Designing a minibinder against a sigma-70 family sigma factor

The surface this binder covers is largely helical: a patch of leucine, methionine and aromatic side chains with charged residues around its rim. It belongs to a sigma-70 family RNA polymerase sigma factor from Eubacteriales, possibly a single domain of that protein. The 94-residue binder meets it mainly through its own third and fourth helices. Every structure here is predicted, and every judgment about binding is computed from those structures rather than measured.

Target sequence: MILIEDDRLAEALLGLSQKDREIFMMHWFLRMTDEQIAKYMDMARRTVNTRRQKAYRLLKELMGGEADD

Starting design: EPFLKSKNEEKVRKVLKEAIKNLVPEKEVEKDLDKLIKKLKKVKTKDEFLTRILAYLRKLALKNPNITEEERKKVGEILMKIMPIADEIAKENQ

In silico complex, binder last:
Amino acid sequence: MILIEDDRLAEALLGLSQKDREIFMMHWFLRMTDEQIAKYMDMARRTVNTRRQKAYRLLKELMGGEADD
Amino acid sequence: EPFLKSKNEEKVRKVLKEAIKNLVPEKEVEKDLDKLIKKLKKVKTKDEFLTRILAYLRKLALKNPNITEEERKKVGEILMKIMPIADEIAKENQ
Repeated sequence: MILIEDDRLAEALLGLSQKDREIFMMHWFLRMTDEQIAKYMDMARRTVNTRRQKAYRLLKELMGGEADD
Repeated sequence: EPFLKSKNEEKVRKVLKEAIKNLVPEKEVEKDLDKLIKKLKKVKTKDEFLTRILAYLRKLALKNPNITEEERKKVGEILMKIMPIADEIAKENQ
């Protein structure tokens, strides 16, 4: 068992912008769609989709797949 | 200078306890809350504070495969409550 997996995730998340961390949290925890996130953050839906996919890709690379939808 | 000062610890504990209750058995709630608060006392910025909370709660959610989608969503709602609290703390620290 990796005893520091939350520290490892935190370090990966700190590599993202604040907006990207918020997009990740809204999608992963709140189960919001890209459309809902875009409305909340006053962003274009396409921009949310692109940034979310980038954030998950980076987290997946650092965590070995723990960032999956 | 720590981001989380003693005067704000109880308010933060109360909200985080509600989040953790959705993720672990009742008997483990205080243990995980203490661990999370200990980590938060070491951080110096709002971004680190929020990020360590997010990371710790995601870890708890992933470790318990019985966690439902509704419990995950409820934790997200509580995370949304922490954001303005962190903003208030940041203003006080200025």

Each candidate makes one replacement in the current lead, initially the starting design, and is compared with that lead.

1. K63E leaves the predicted chance of binding about the same. The lysine, in binder helix 3, has no steady partner, while the glutamate rests against target I4. Binder K59 also reaches I4 but gives up its salt bridge to target D6, so gain and loss may cancel. The lead is unchanged.

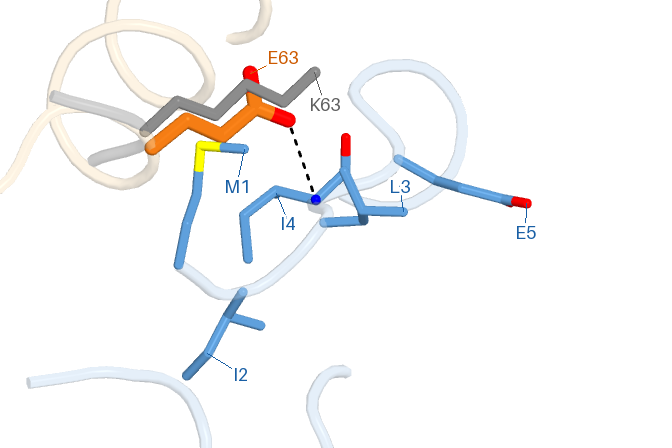
K63E beside target M1 to E5, with the old side chain in gray, the new one in orange and target residues in blue. Only one of the repeated predictions is pictured each time, with dashes for its possible hydrogen bonds; a bond that most other predictions lack is treated as absent in the text.

2. E48V is strongly disfavored by the calculation. The glutamate in helix 3 lies against target L14. Valine might seem a natural neighbor for leucine, but the model no longer places the binder with confidence, leaving no contacts to interpret.

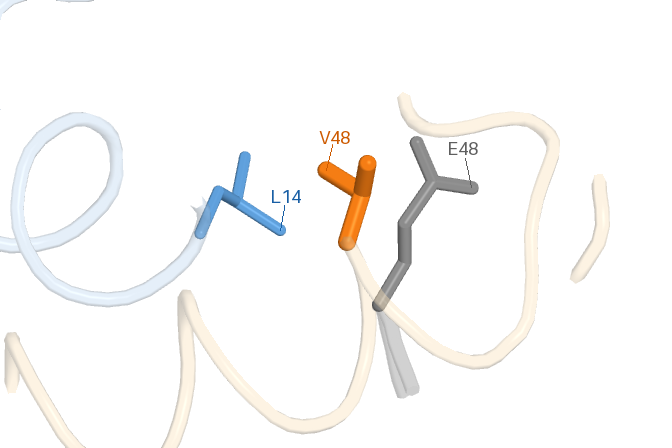
E48V with target L14.

3. E48R makes the binder far less likely to bind, by the model. Again no reliable docking emerges. Arginine is long enough to reach target L14, so the glutamate's negative charge, which both replacements remove, may be what matters. E48 stays.

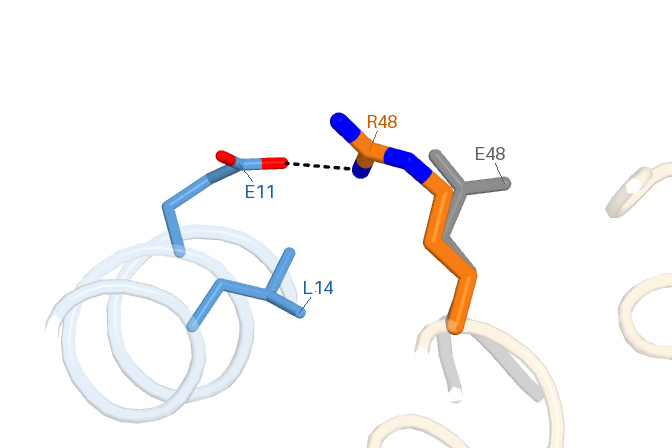
E48R with target E11 and L14.

4. R58L is expected to help. The arginine in helix 3 sits among target L9, F24, W28 and F29, and leucine keeps all these partners, presumably without the cost of burying a charge. Binder K59 and L62 now reach target I4, and binder A61 meets target F29, while binder E48 and L54 let go of target L14 and F24, respectively. This becomes the current lead.

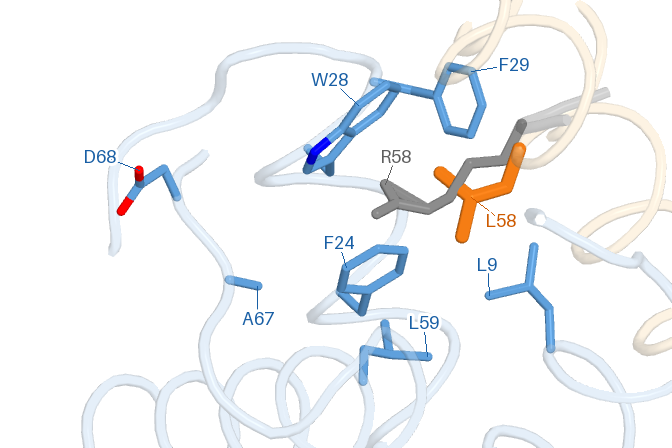
R58L among target L9, F24, W28, F29, L59, A67 and D68.

5. L57F is disfavored by the calculation. Leucine only grazes target F29, and the larger ring does no more. Binder Y56 loses touch with target D6, and binder R72 with target R31. The added bulk may disturb the binder's own packing, and it is not kept.

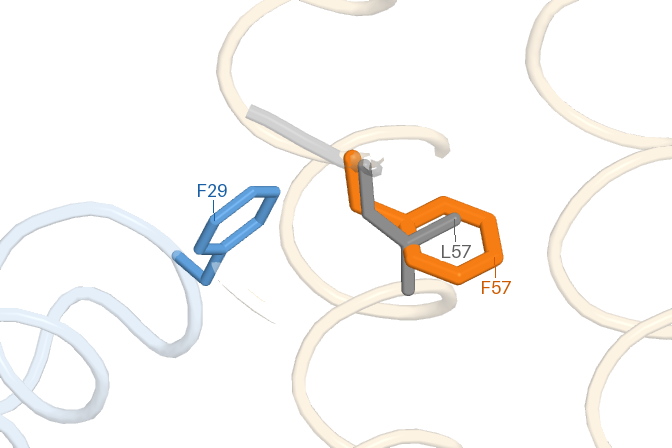
L57F near target F29.

6. R72W is expected to hurt badly. The arginine in helix 4 donates a hydrogen bond to the backbone of target W28, despite lying near the like charge of target R31. Tryptophan lies against target W28, F29 and R31 but does not make that bond. Farther off, binder T51 loses its hydrogen bond to target R21, suggesting that the whole binder shifts.

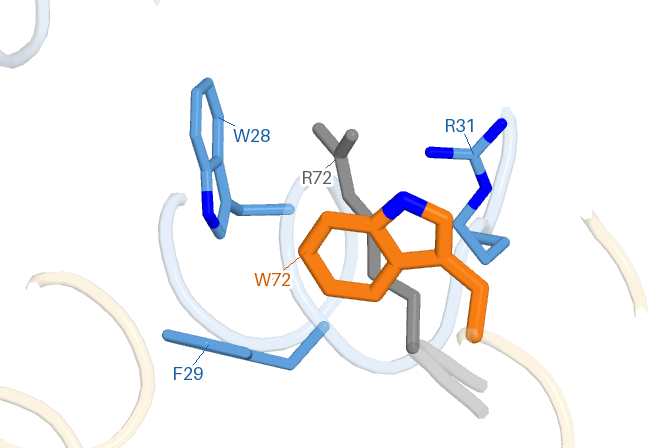
R72W with target W28, F29 and R31.

7. With E71Q, the calculation shows no real preference. Neither side chain at this helix 4 position makes steady contact with the target, which probably explains why removing the charge matters little. The lead keeps E71.

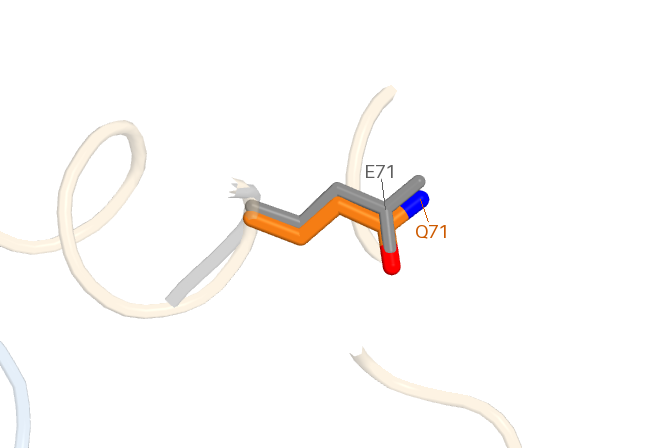
E71Q, with no target residue close enough to be drawn.

8. A55N leaves the design much less likely to bind, by the model. The alanine in helix 3 fits against target D6, L9 and A10. Asparagine trades D6 for target L13 and hydrogen-bonds to the A10 backbone, but binder K39 and R52 both lose their salt bridges to target D7. A larger side chain seems to push the helices out of position.

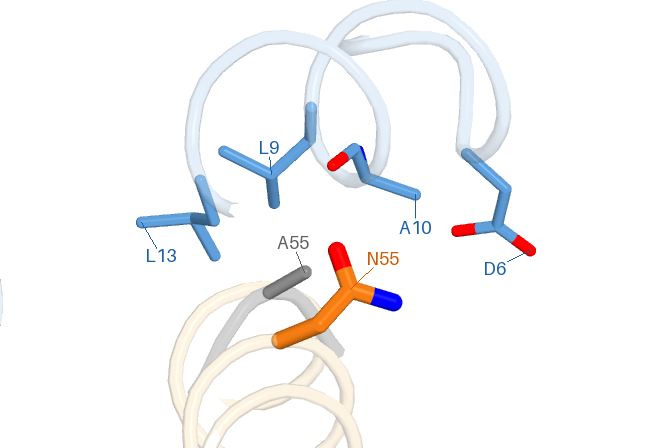
A55N against target D6, L9, A10 and L13.

9. The calculation strongly disfavors K73D. The lysine in helix 4 lies against target L30, and its backbone hydrogen-bonds to that of target F29. Aspartate forms a salt bridge with target R31 but loses both interactions. The new charge pair is apparently a poor exchange for that close fit.

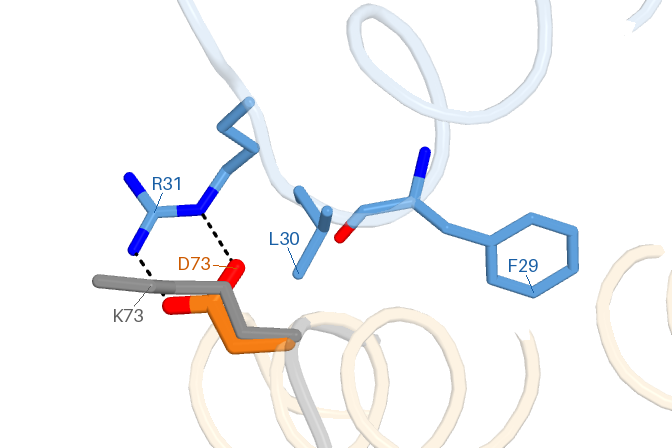
K73D with target F29, L30 and R31.

10. A55I is expected to do serious harm. Like asparagine, isoleucine reaches target L13 and leaves target D6, and binder K39 again loses target D7. Binder L54 also slips off target M25. With polar and nonpolar replacements faring alike, size is the likely problem, and A55 stays.

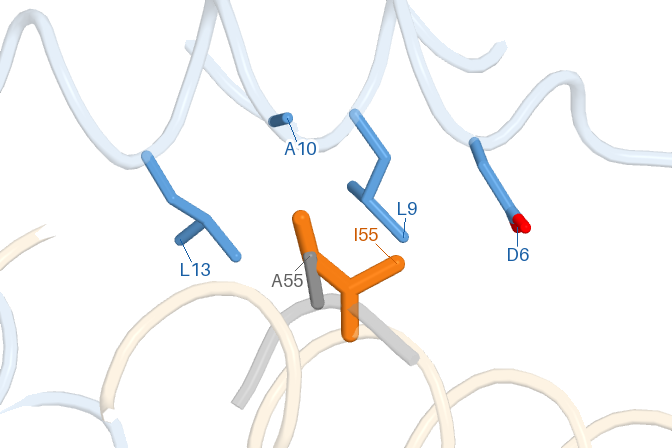
A55I against target D6, L9, A10 and L13.

11. K63S makes binding more likely, by the model. In the current lead the lysine touches target I4, whereas serine only brushes target M1, I2 and L3. Binder K59 and L62 release I4, and L62 instead lies against target I2 and forms a backbone hydrogen bond with it. The small side chain may let the target's N-terminus settle closer, which glutamate would not. This is the new lead, carrying R58L+K63S.

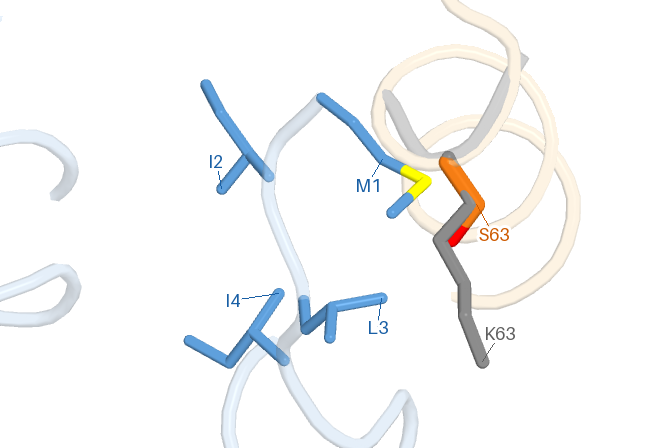
K63S beside target M1, I2, L3 and I4.

12. R72A is heavily disfavored by the calculation. Alanine cannot supply the arginine's hydrogen bond to the backbone of target W28, and no dependable complex is predicted. Both a large and a small replacement have now fared poorly, which points to that bond as important.

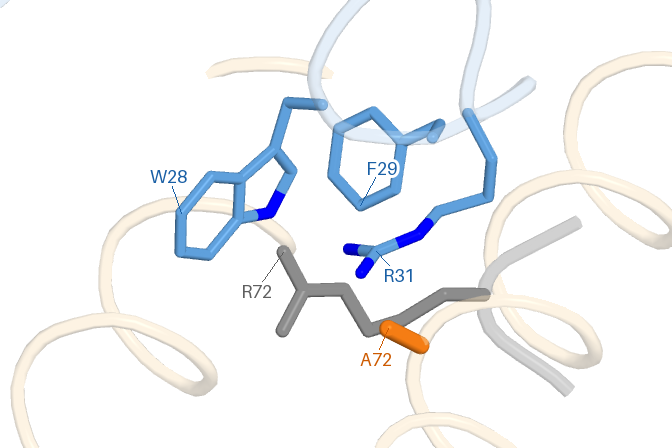
R72A with target W28, F29 and R31.

13. For R52H, the model finds binding far less likely. Histidine keeps the contact with target A10, but it is shorter and mostly uncharged, and the salt bridge from helix 3 to target D7 disappears. Binder L62 also loses its backbone bond to target I2. The arginine probably helps anchor this side of the interface.

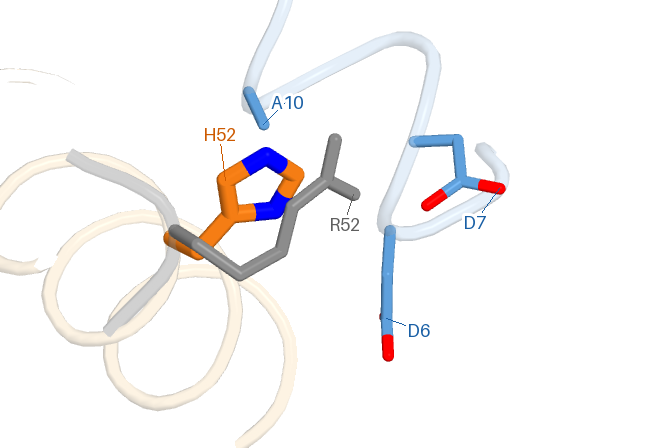
R52H with target D6, D7 and A10.

14. L62M is expected to hurt. Methionine still touches target I2 and W28, but the backbone hydrogen bond to I2 is gone, as is the salt bridge between binder K59 and target D6. The branched, less flexible leucine may hold this end of helix 3 in place better, and it stays.

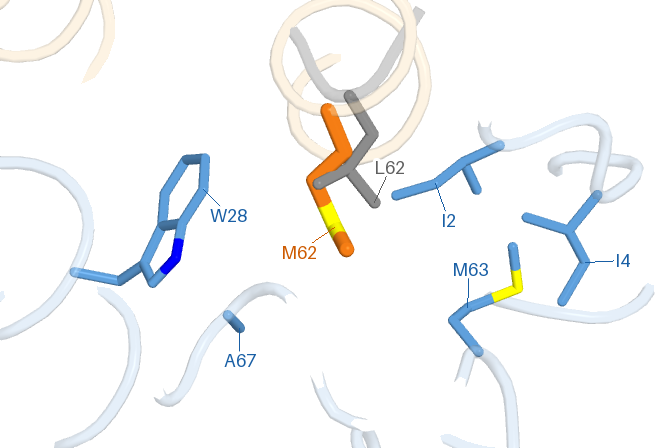
L62M among target I2, I4, W28, M63 and A67.

15. K39L is disfavored by the calculation, and by a wide margin. The lysine reaches from helix 2 to pair with target D6 and D7, while leucine finds no steady partner. Binder L62 also separates from target I2. This acidic patch appears to need a positive charge opposite it.

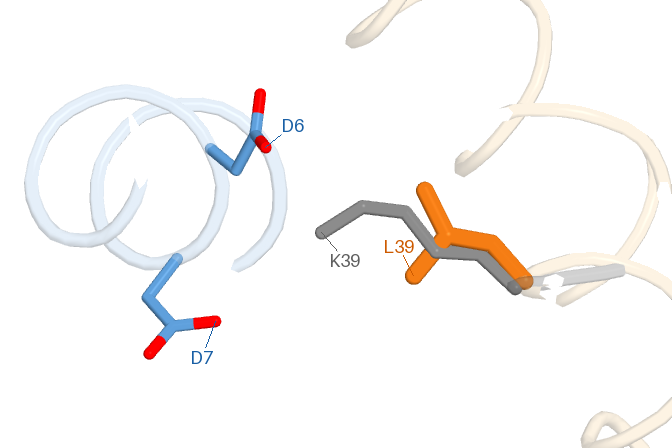
K39L opposite target D6 and D7.

16. L54P sharply lowers the modelled likelihood of binding. Leucine fits between target L13, M25 and F29, and proline keeps only M25. Proline also lacks the backbone NH that a helix needs, so it probably distorts helix 3, consistent with binder A61 losing target F29 and binder L62 losing its bond to target I2.

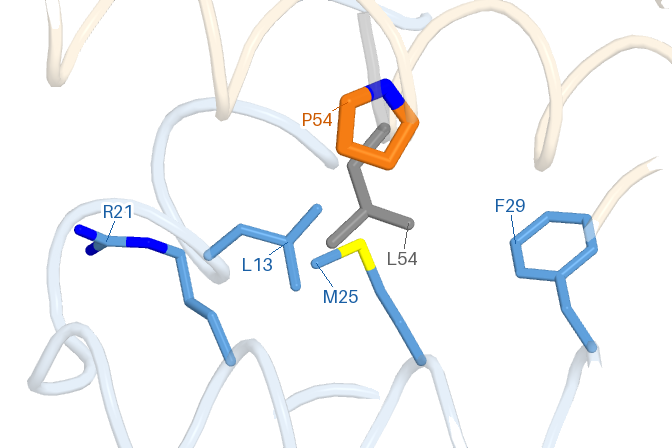
L54P with target L13, R21, M25 and F29.

17. M83Y is expected neither to help nor to hurt. Methionine in helix 4 rests on target E22, and tyrosine keeps that contact while adding target M25. The extra contact brings no clear predicted gain, so M83 stays.

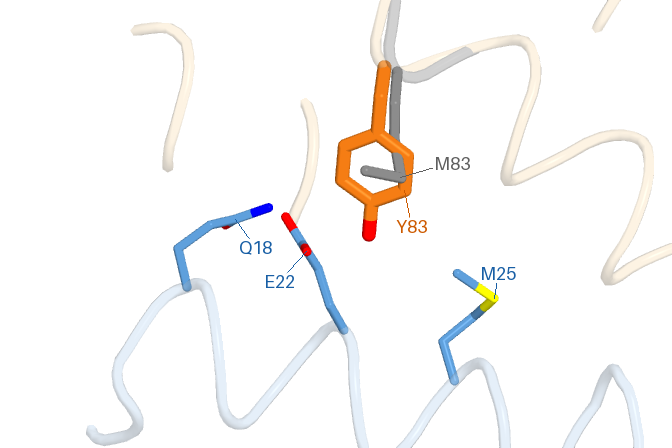
M83Y with target Q18, E22 and M25.

The best design is candidate 11, carrying R58L+K63S. By the model it is far more likely to bind than the starting design, and its interface is predicted with confidence.

Final design: EPFLKSKNEEKVRKVLKEAIKNLVPEKEVEKDLDKLIKKLKKVKTKDEFLTRILAYLLKLALSNPNITEEERKKVGEILMKIMPIADEIAKENQ

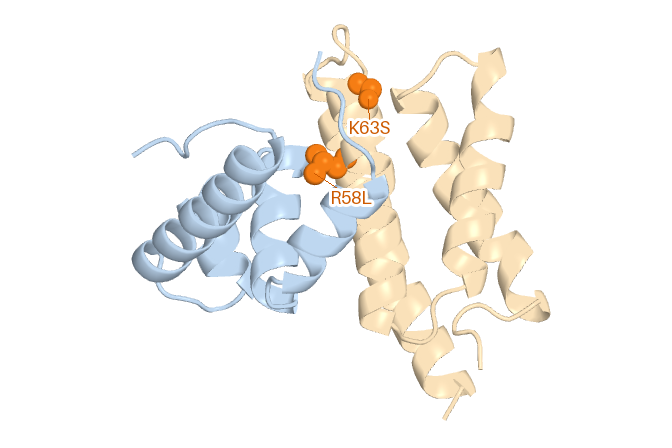
The whole final complex, with the target in pale blue, the binder in pale orange and the side chains that differ from the start as orange spheres.

For this target, the predictions favor a nonpolar center on binder helix 3: leucine at 58 against target L9, F24, W28 and F29, leucine at 54 against target L13, M25 and F29, and a small alanine at 55. Binder V75, L79 and M80 extend that surface from helix 4, and binder D47 and T51 engage target R21, though none of these was varied.

Around the center, the predictions favor positive side chains at binder 39 and 52, facing the acidic patch at target D6 and D7, and arginine at 72 for the backbone of target W28. They also favor keeping binder K73 against target L30 and, for less clear reasons, glutamate at binder 48. Near the target's N-terminus, they prefer leucine at binder 62 followed by a small serine at 63. Binder positions 71 and 83 tolerate the replacements tried. The predictions argue against bulk at binder 55 or 57, proline within helix 3, and giving up a backbone hydrogen bond or an existing salt bridge at these key positions for a new contact.